Sequence variants of a minibinder against a 4Fe-4S cluster-binding domain-containing protein

The target is a 4Fe-4S cluster-binding domain-containing protein from Eubacteriales.

Target sequence: MTKDKLRLLLFDDCNRNCPGCCNRDWDLQALPLCQDYTPYRLIMLTGGEPMLYPEIIREAIAAIRRQTNVPIYLYTAMPEQLDALMPLLDGVTVTLHTPEDIPVFQSFDRTAQNLTGKSLRLNVFDEVGTVICRPEWQVKDHMRWIPNCPLPEGEVLMRYQPSKNP

Starting binder sequence: SLQGQKENLEGQIRPLEIEYNKNQKKRSKAEALKDAAEKAGDTETAAMEQARIEQLIAIMYPLYDRIFALQNQKAAVERRMAQ

Predicted complex (target, then binder):
């Protein structure tokens, strides 16, 4: 089995207390530190909530780009300031957990300037309902929390060490 | 009246949202079928589903644009109601 997709946890801080959050199931400090990005054909930036510290995202992207030019994707539930980071990313997955997340996402979607040509994925939890957004978003709806958070096929989960801890 | 204008705009928006959501559901199904075909190595089916996704995107864009324009008009009415 080829493990060629890196899921890189930047840190475990999160602004949400989600009932099925995968971060409760993982010990961040027990994850292997990623020092070599070259074996992977794509890299997914995750964490608790990465957009709490956008400078750590920028730092990680710079570190990856010193070694490889594969696609970099960001996973976030906080899209408010995401447009400024989009030039550094090949795509994003935005997650909507509750109906209150809709207006925040829609404001980002309607005003963002840097979405052309990017991979745009939208995960919508069941209680959120219908979301009107640019048709370029690949929507996966009716999301529910999955126990034990199994790692998708071909993915390796590793941690990033920020130069300053959040 | 401003309330009447708001209600008229809402009445125009609602059927467009219904049509948008209907196409979004079709698109979500096509995405799932494409993903399953790719996992099975069925490149012909994956290509057919990708073409359907592109057709659905083309249908959805005018709906998105119209909904957005009407929502902007409704927001302007709401701001006038708050004055």
């Amino acid at each position: 089995m080829t493990k060629d997709k890196l899921r890189l946890l930047l840190f475990d801080d999160c602004n949400r207390n989600c009932p099925g959050c995968c971060n409760r199931d993982w010990d961040l400090q027990a994850l292997p530190l990623c020092q070599d990005y070259t074996p992977y054909r794509l890299i997914m930036l995750t964490g608790g909530e990465p957009m709490l510290y956008p400078e750590i995202i920028r730092e990680a992207i710079a570190a990856i780009r010193r070694q490889t030019n594969v696609p970099i994707y960001l996973y976030t539930a906080m899209p408010e300031q995401l447009d400024a980071l989009m030039p550094l990313l090949d795509g994003v997955t935005v997650t909507l957990h509750t109906p209150e997340d809709i207006p925040v996402f829609q404001s980002f979607d309607r005003t963002a300037q840097n979405l052309t040509g990017k991979s745009l994925r939208l995960n919508v939890f069941d209680e959120v309902g219908t979301v009107i957004c640019r048709p370029e978003w690949q929507v996966k709806d009716h999301m529910r929390w999955i126990p034990n958070c199994p790692l998708p096929e071909g993915e390796v989960l590793m941690r990033y060490q920020p130069s300053k801890n959040p | 009246s401003l309330q009447g204008q708001k209600e008229n705009l809402e009445g125009q928006i609602r059927p467009l949202e219904i049509e948008y959501n209907k196409n979004q559901k079709k698109r979500s199904k096509a995405e799932a079928l494409k993903d399953a075909a790719e996992k099975a190595g069925d490149t012909e089916t994956a290509a057919m589903e990708q073409a359907r996704i592109e057709q659905l995107i083309a249908i959805m864009y005018p709906l998105y644009d119209r909904i957005f324009a009407l929502q902007n008009q409704k927001a302007a009415v709401e701001r006038r109601m708050a004055q």

All structures and effects on binding described here are computational predictions, not laboratory measurements.

Candidate 1. Introduced into the starting binder, asparagine in place of Tyr64 is a large setback for predicted binding. On the binder's second helix, Tyr64 rests against target Cys133, Arg134 and Pro135, whereas asparagine only grazes the stretch from Ile132 to Arg134. A short polar side chain probably cannot cover this loop as a broad ring does. The starting design remains the running best.

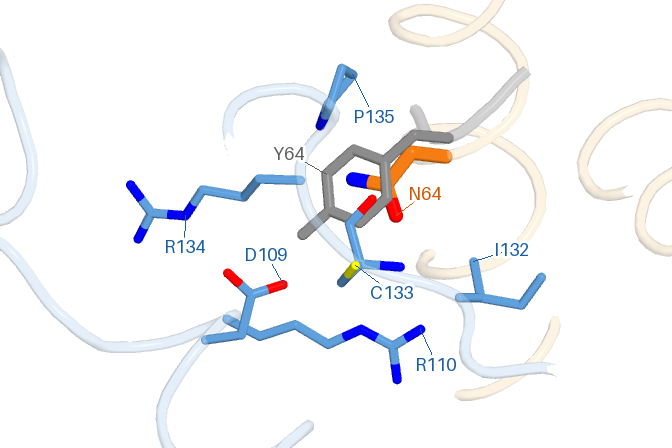
Asparagine (orange) in place of binder Tyr64 (gray), with target Asp109, Arg110 and Ile132 to Pro135 in blue. Each close-up shows one of several predicted models, with close polar atoms joined by dashes; only those that persist from model to model count as bonds in the text.

Candidate 2. With phenylalanine in place of binder Tyr64, modelled binding appears about the same. The new ring keeps the contacts with target Cys133, Arg134 and Pro135 and also reaches Ile132. This suggests that the ring matters here and the tyrosine hydroxyl is dispensable. The swap is not carried forward.

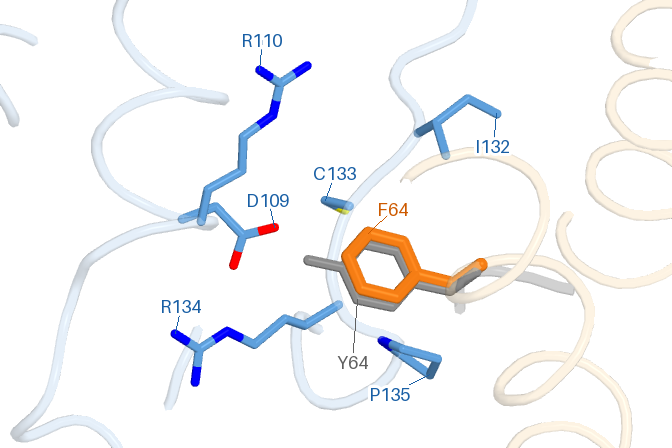
Phenylalanine in place of binder Tyr64, beside target Ile132 to Pro135.

Candidate 3. For proline in place of Arg27, on the binder's first helix, the predicted effect on binding is neutral. Arginine hydrogen-bonds to the backbone of target Pro135 and Trp137, while proline merely brushes Pro135. Elsewhere, binder Gln24 gains a hydrogen bond to the target's Val131 backbone, binder Lys25 a salt bridge with target Asp141, and binder Ser28 contact with target Gln138. These gains may offset the lost bonds and proline's tendency to disturb helices. The running best is unchanged.

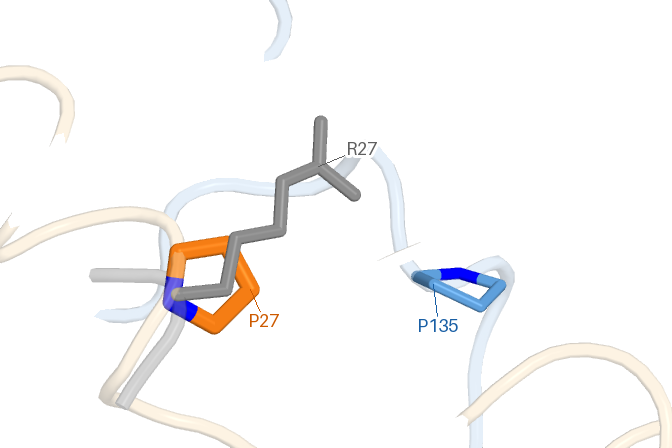
Proline in place of binder Arg27 near target Pro135, with the old binder laid onto the new pose.

Candidate 4. Against the running best, glutamate in place of Gln71 is predicted to roughly tie on binding. This glutamine, on the binder's second helix, has no steady target partner, and glutamate makes only glancing contact with target Arg110. The charges are complementary, but no salt bridge forms, which may be why nothing is gained. Gln71 stays.

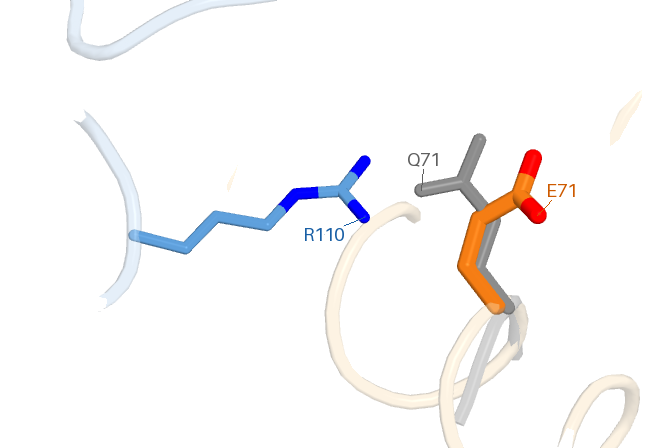
Glutamate in place of binder Gln71, with target Arg110.

Candidate 5. With threonine in place of binder Arg27 and tyrosine in place of Ser28, the computed change in binding is negligible. Threonine gives up the backbone bonds to target Pro135 and Trp137, and binder Gln24 loses contact with target Val139. Where serine only skimmed Val139, tyrosine lies against it and hydrogen-bonds to target Asp141. Gains and losses plausibly cancel, and neither swap is kept.

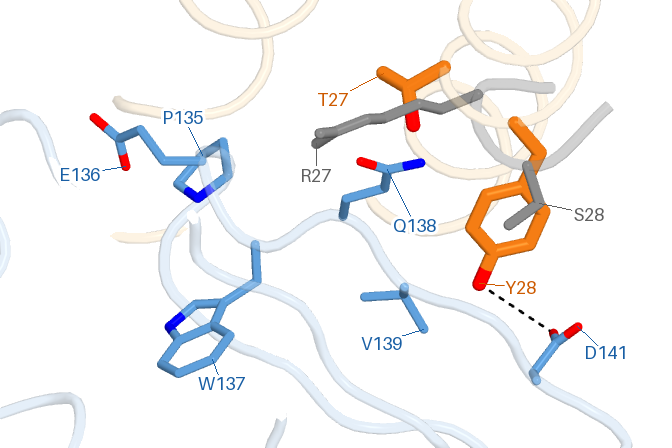
Threonine in place of binder Arg27 and tyrosine in place of Ser28, with target Pro135 to Val139 and Asp141.

Candidate 6. When the running best receives histidine in place of Glu31 and lysine in place of Tyr61, predicted binding is left essentially unchanged. On the first helix, histidine retains glutamate's contact with target Gln138 but not its hydrogen bond. On the second, lysine scarcely reaches target Pro135 and Glu136, whereas tyrosine lay against both and hydrogen-bonded to Glu136. Binder Tyr64 gains contact with target Ile132, but the contacts do not fully explain why the losses are tolerated. Neither swap is retained.

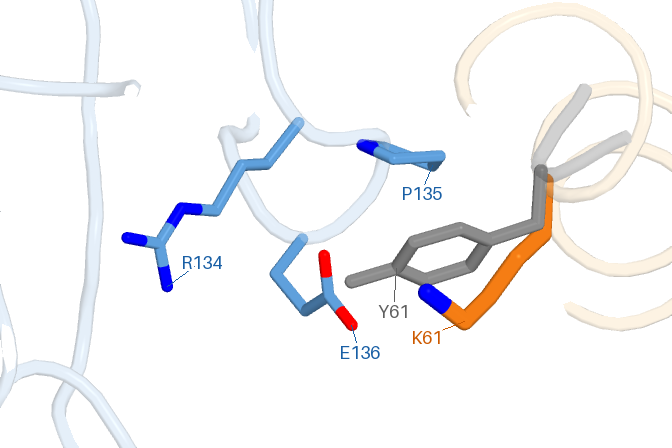
Lysine in place of binder Tyr61, with target Arg134, Pro135 and Glu136.

Candidate 7. Introduced together into this binder, leucine in place of Tyr20 and serine in place of Gln71 are a setback for predicted binding. Leucine, on the first helix, still meets target Ile132 but lacks tyrosine's hydrogen bond to the Cys133 backbone. Binder Ile57 and Ile67 lose their respective contacts with target Pro135 and Ile132, although binder Tyr64 gains one with Ile132. Neither residue at position 71 steadily engages the target, so leucine is the likelier cause, though it is not tested alone. The running best stands.

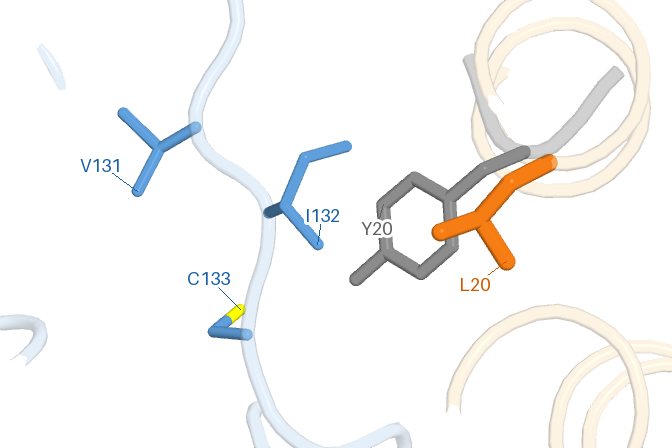
Leucine in place of binder Tyr20, with target Val131, Ile132 and Cys133.

Candidate 8. With tyrosine in place of binder Met60 and methionine in place of Tyr64, modelled binding appears greatly diminished. In the running best, both second-helix residues lie against target Pro135, and Tyr64 also covers Cys133 and Arg134. The candidate cannot be placed reliably on the target, so its contacts are unknown. Loss of the ring at position 64 is a plausible cause, but added bulk at 60 could contribute. Both swaps are dropped.

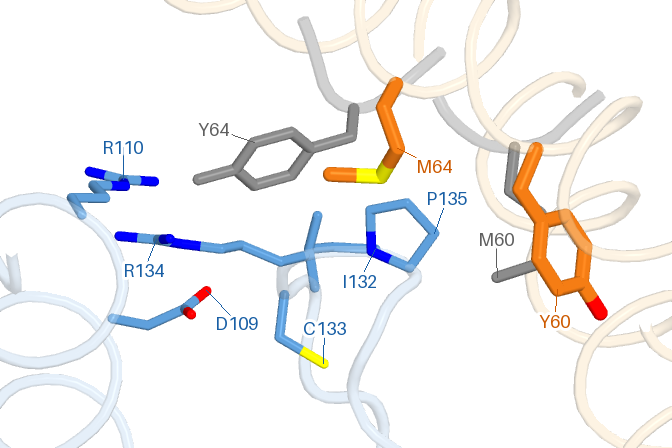
Tyrosine in place of binder Met60 and methionine in place of Tyr64, with target Arg110 and Ile132 to Pro135.

Candidate 9. For leucine in place of binder Tyr64 and valine in place of Ile67, the predicted effect on binding is strongly unfavorable. The original residues, about a helical turn apart, together cover target Ile132 to Pro135, and no dependable arrangement of the complex emerges without them. Both replacements are hydrophobic but smaller, suggesting that this surface needs size and shape as well as nonpolar character. Neither is adopted.

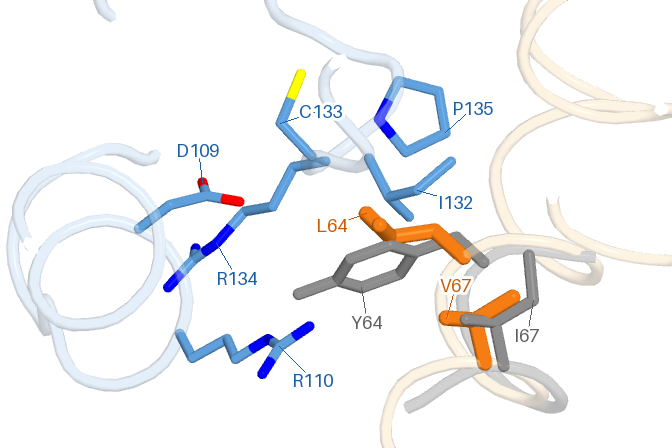
Leucine in place of binder Tyr64 and valine in place of Ile67, laid onto the earlier design's pose beside target Ile132 to Pro135.

Candidate 10. Against the running best, phenylalanine in place of Tyr20 with arginine in place of Tyr61 is predicted to win on binding. Binder Phe20 stays against target Ile132 while giving up the bond to the Cys133 backbone. Binder Arg61 trades tyrosine's packing and hydrogen bond for a salt bridge with target Glu136, and binder Tyr64 adds contact with target Ile132. The charge pair, which lysine did not form in candidate 6, may explain the gain, but neither swap is isolated. Both enter the new running best.

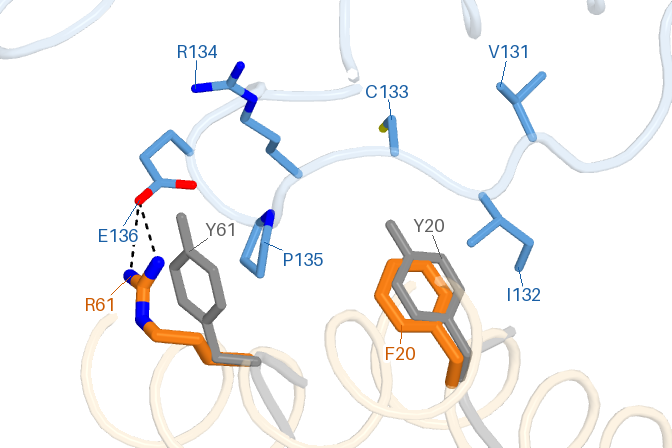
Phenylalanine in place of binder Tyr20 and arginine in place of Tyr61, with target Val131 to Glu136.

Candidate 11. With glutamate in place of Asn21, on the binder's first helix, there is little computed change in binding. In the running best, asparagine rests against target Thr130. Glutamate keeps that contact and adds a hydrogen bond, while binder Arg61 gains contact with target Pro135. The extra bond may do little more than repay the cost of drawing a charged group away from water. Asn21 is retained.

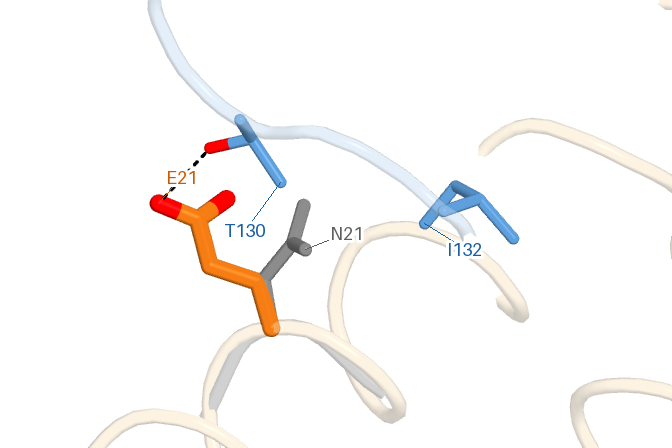
Glutamate in place of binder Asn21, with target Thr130 and Ile132.

Candidate 12. When the running best receives leucine in place of Phe20 and valine in place of Arg27, predicted binding is sharply weakened. Leucine still meets target Ile132, but valine cannot make arginine's bonds to the target backbone. Binder Glu31 also loses its hydrogen bond to target Gln138, and binder Ile67 its contact with target Ile132. Arg27 was replaced without overall cost in candidates 3 and 5, whereas both Leu20 candidates fare worse, which points toward the missing ring without proving it responsible. Neither swap is kept.

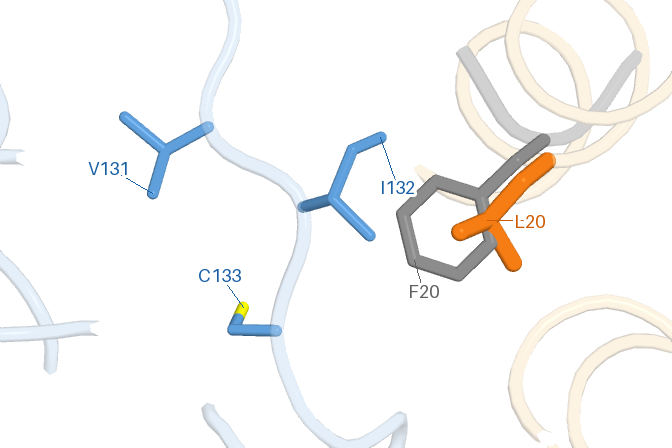
Leucine in place of binder Phe20, with target Val131, Ile132 and Cys133.

Candidate 13. Introduced into this binder, glutamate in place of Tyr64 is a major setback for predicted binding. Tyrosine spans target Ile132 to Pro135, while the glutamate variant has no trustworthy bound position. Exchanging the ring for a charge probably removes packing against a largely nonpolar patch, in keeping with the other nonaromatic replacements here. Tyr64 stays.

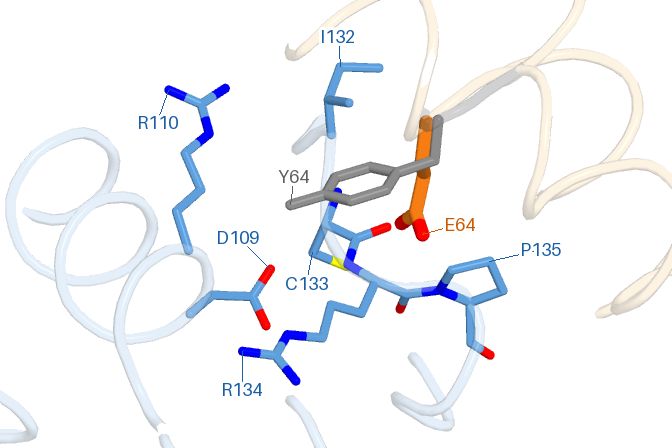
Glutamate in place of binder Tyr64, laid onto the earlier design's pose beside target Arg110 and Ile132 to Pro135.

Candidate 14. With valine in place of Phe68 and aspartate in place of Gln71, both on the binder's second helix, modelled binding appears enhanced. Valine preserves phenylalanine's contact with Arg110, on a target helix. Gln71 hydrogen-bonds to that arginine in the current running best, and aspartate forms a salt bridge instead. The smaller valine may give the charges room to pair, since glutamate made no such bridge alongside Phe68 in candidate 4, but the two effects are not separated. This candidate becomes the running best.

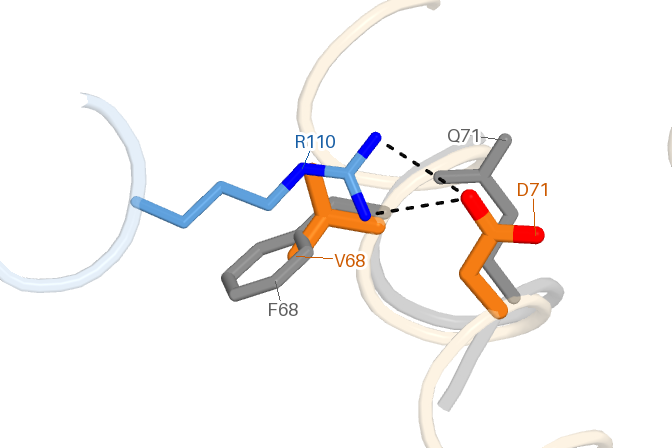
Valine in place of binder Phe68 and aspartate in place of Gln71, with target Arg110.

Candidate 15. For histidine in place of binder Asp71, the predicted effect on binding is unfavorable. The salt bridge with target Arg110 gives way to marginal contact, and binder Ile57 no longer rests on target Pro135. Histidine offers no negative charge, so this single swap supports the inference that the charge pair contributes. Asp71 is retained.

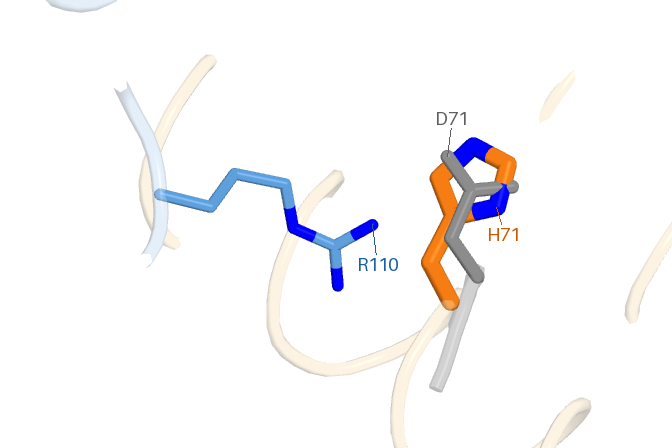
Histidine in place of binder Asp71, with target Arg110.

Candidate 16. Against the running best, valine in place of Phe20 with isoleucine in place of Arg61 is predicted to lose heavily on binding. The swaps remove the ring that meets target Ile132 and the side chain that lies on target Pro135 and pairs with Glu136. The resulting complex is too uncertain for new contacts to be read. Either loss could matter, as could the weaker helix preference of these beta-branched replacements. Both swaps are discarded.

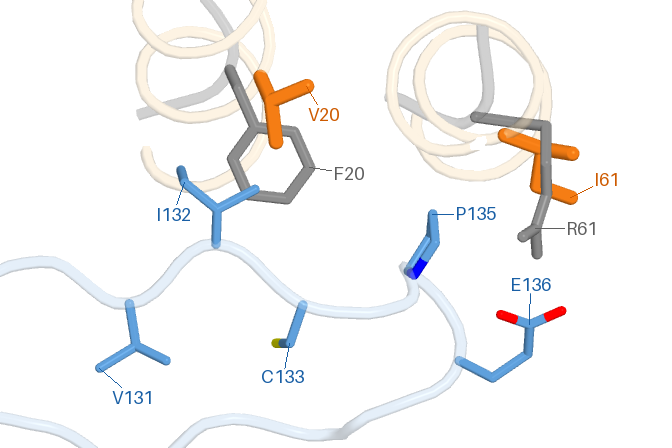
Valine in place of binder Phe20 and isoleucine in place of Arg61, with target Ile132, Pro135 and Glu136.

Candidate 17. With lysine in place of binder Arg27, computed binding increases. Lysine keeps the positive charge and the hydrogen bonds to the backbone of target Pro135 and Trp137. The gains lie elsewhere: binder Ser28 bonds to the backbone of target Val139, binder Asp35 bonds to target Gln138, and binder Ile57 meets target Glu136. The slimmer side chain may let the surrounding surfaces settle together. The swap is carried forward.

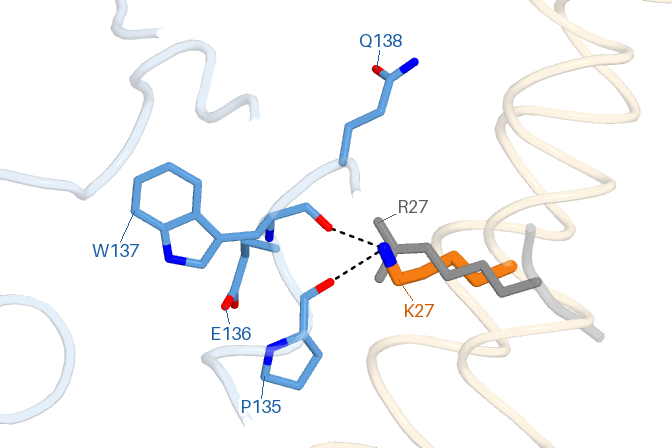
Lysine in place of binder Arg27, with target Pro135 to Gln138.

Candidate 17 is the best design overall, with a confidently modelled interface and far better predicted binding than the start. It carries phenylalanine in place of Tyr20, lysine in place of Arg27, arginine in place of Tyr61, valine in place of Phe68 and aspartate in place of Gln71.

Final binder sequence: SLQGQKENLEGQIRPLEIEFNKNQKKKSKAEALKDAAEKAGDTETAAMEQARIEQLIAIMRPLYDRIVALDNQKAAVERRMAQ

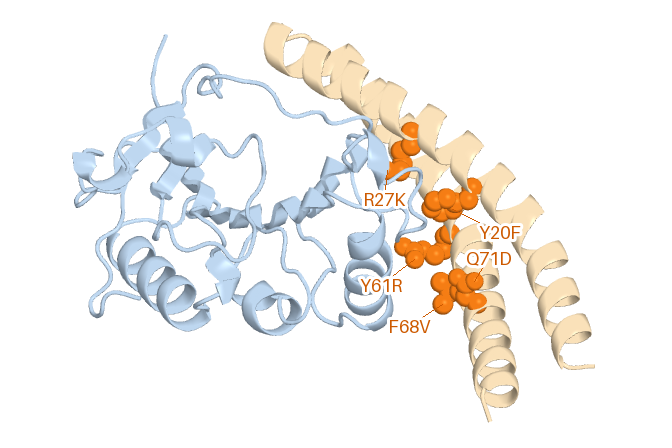
The final complex, with the target in pale blue, the binder in pale orange and the side chains that differ from the start as orange spheres.

The predictions favor a binder that covers the target loop from Ile132 to Pro135 with aromatic and hydrophobic side chains. The clearest need is a ring at binder position 64, where tyrosine and phenylalanine serve about equally. A second ring at position 20, against target Ile132, also appears preferred, although that evidence comes entirely from paired swaps. Binder Glu17 and Ile67 complete the packing around target Ile132, as binder Ile57 and Met60 do around target Pro135.

Around this core, the predictions favor charges that reach their partners: arginine at binder position 61 for target Glu136, and aspartate at 71, alongside valine at 68, for target Arg110. Lysine is the best residue tried at position 27, where it bonds to the target backbone, with binder Gln24, Ser28, Glu31 and Asp35 engaging the nearby target strand at Gln138 and Val139. The swaps tried at binder positions 21, 28 and 31 come with no net predicted gain. The changes to avoid are nonaromatic residues at 64, histidine in place of Asp71 and, less certainly, smaller aliphatic residues at 20.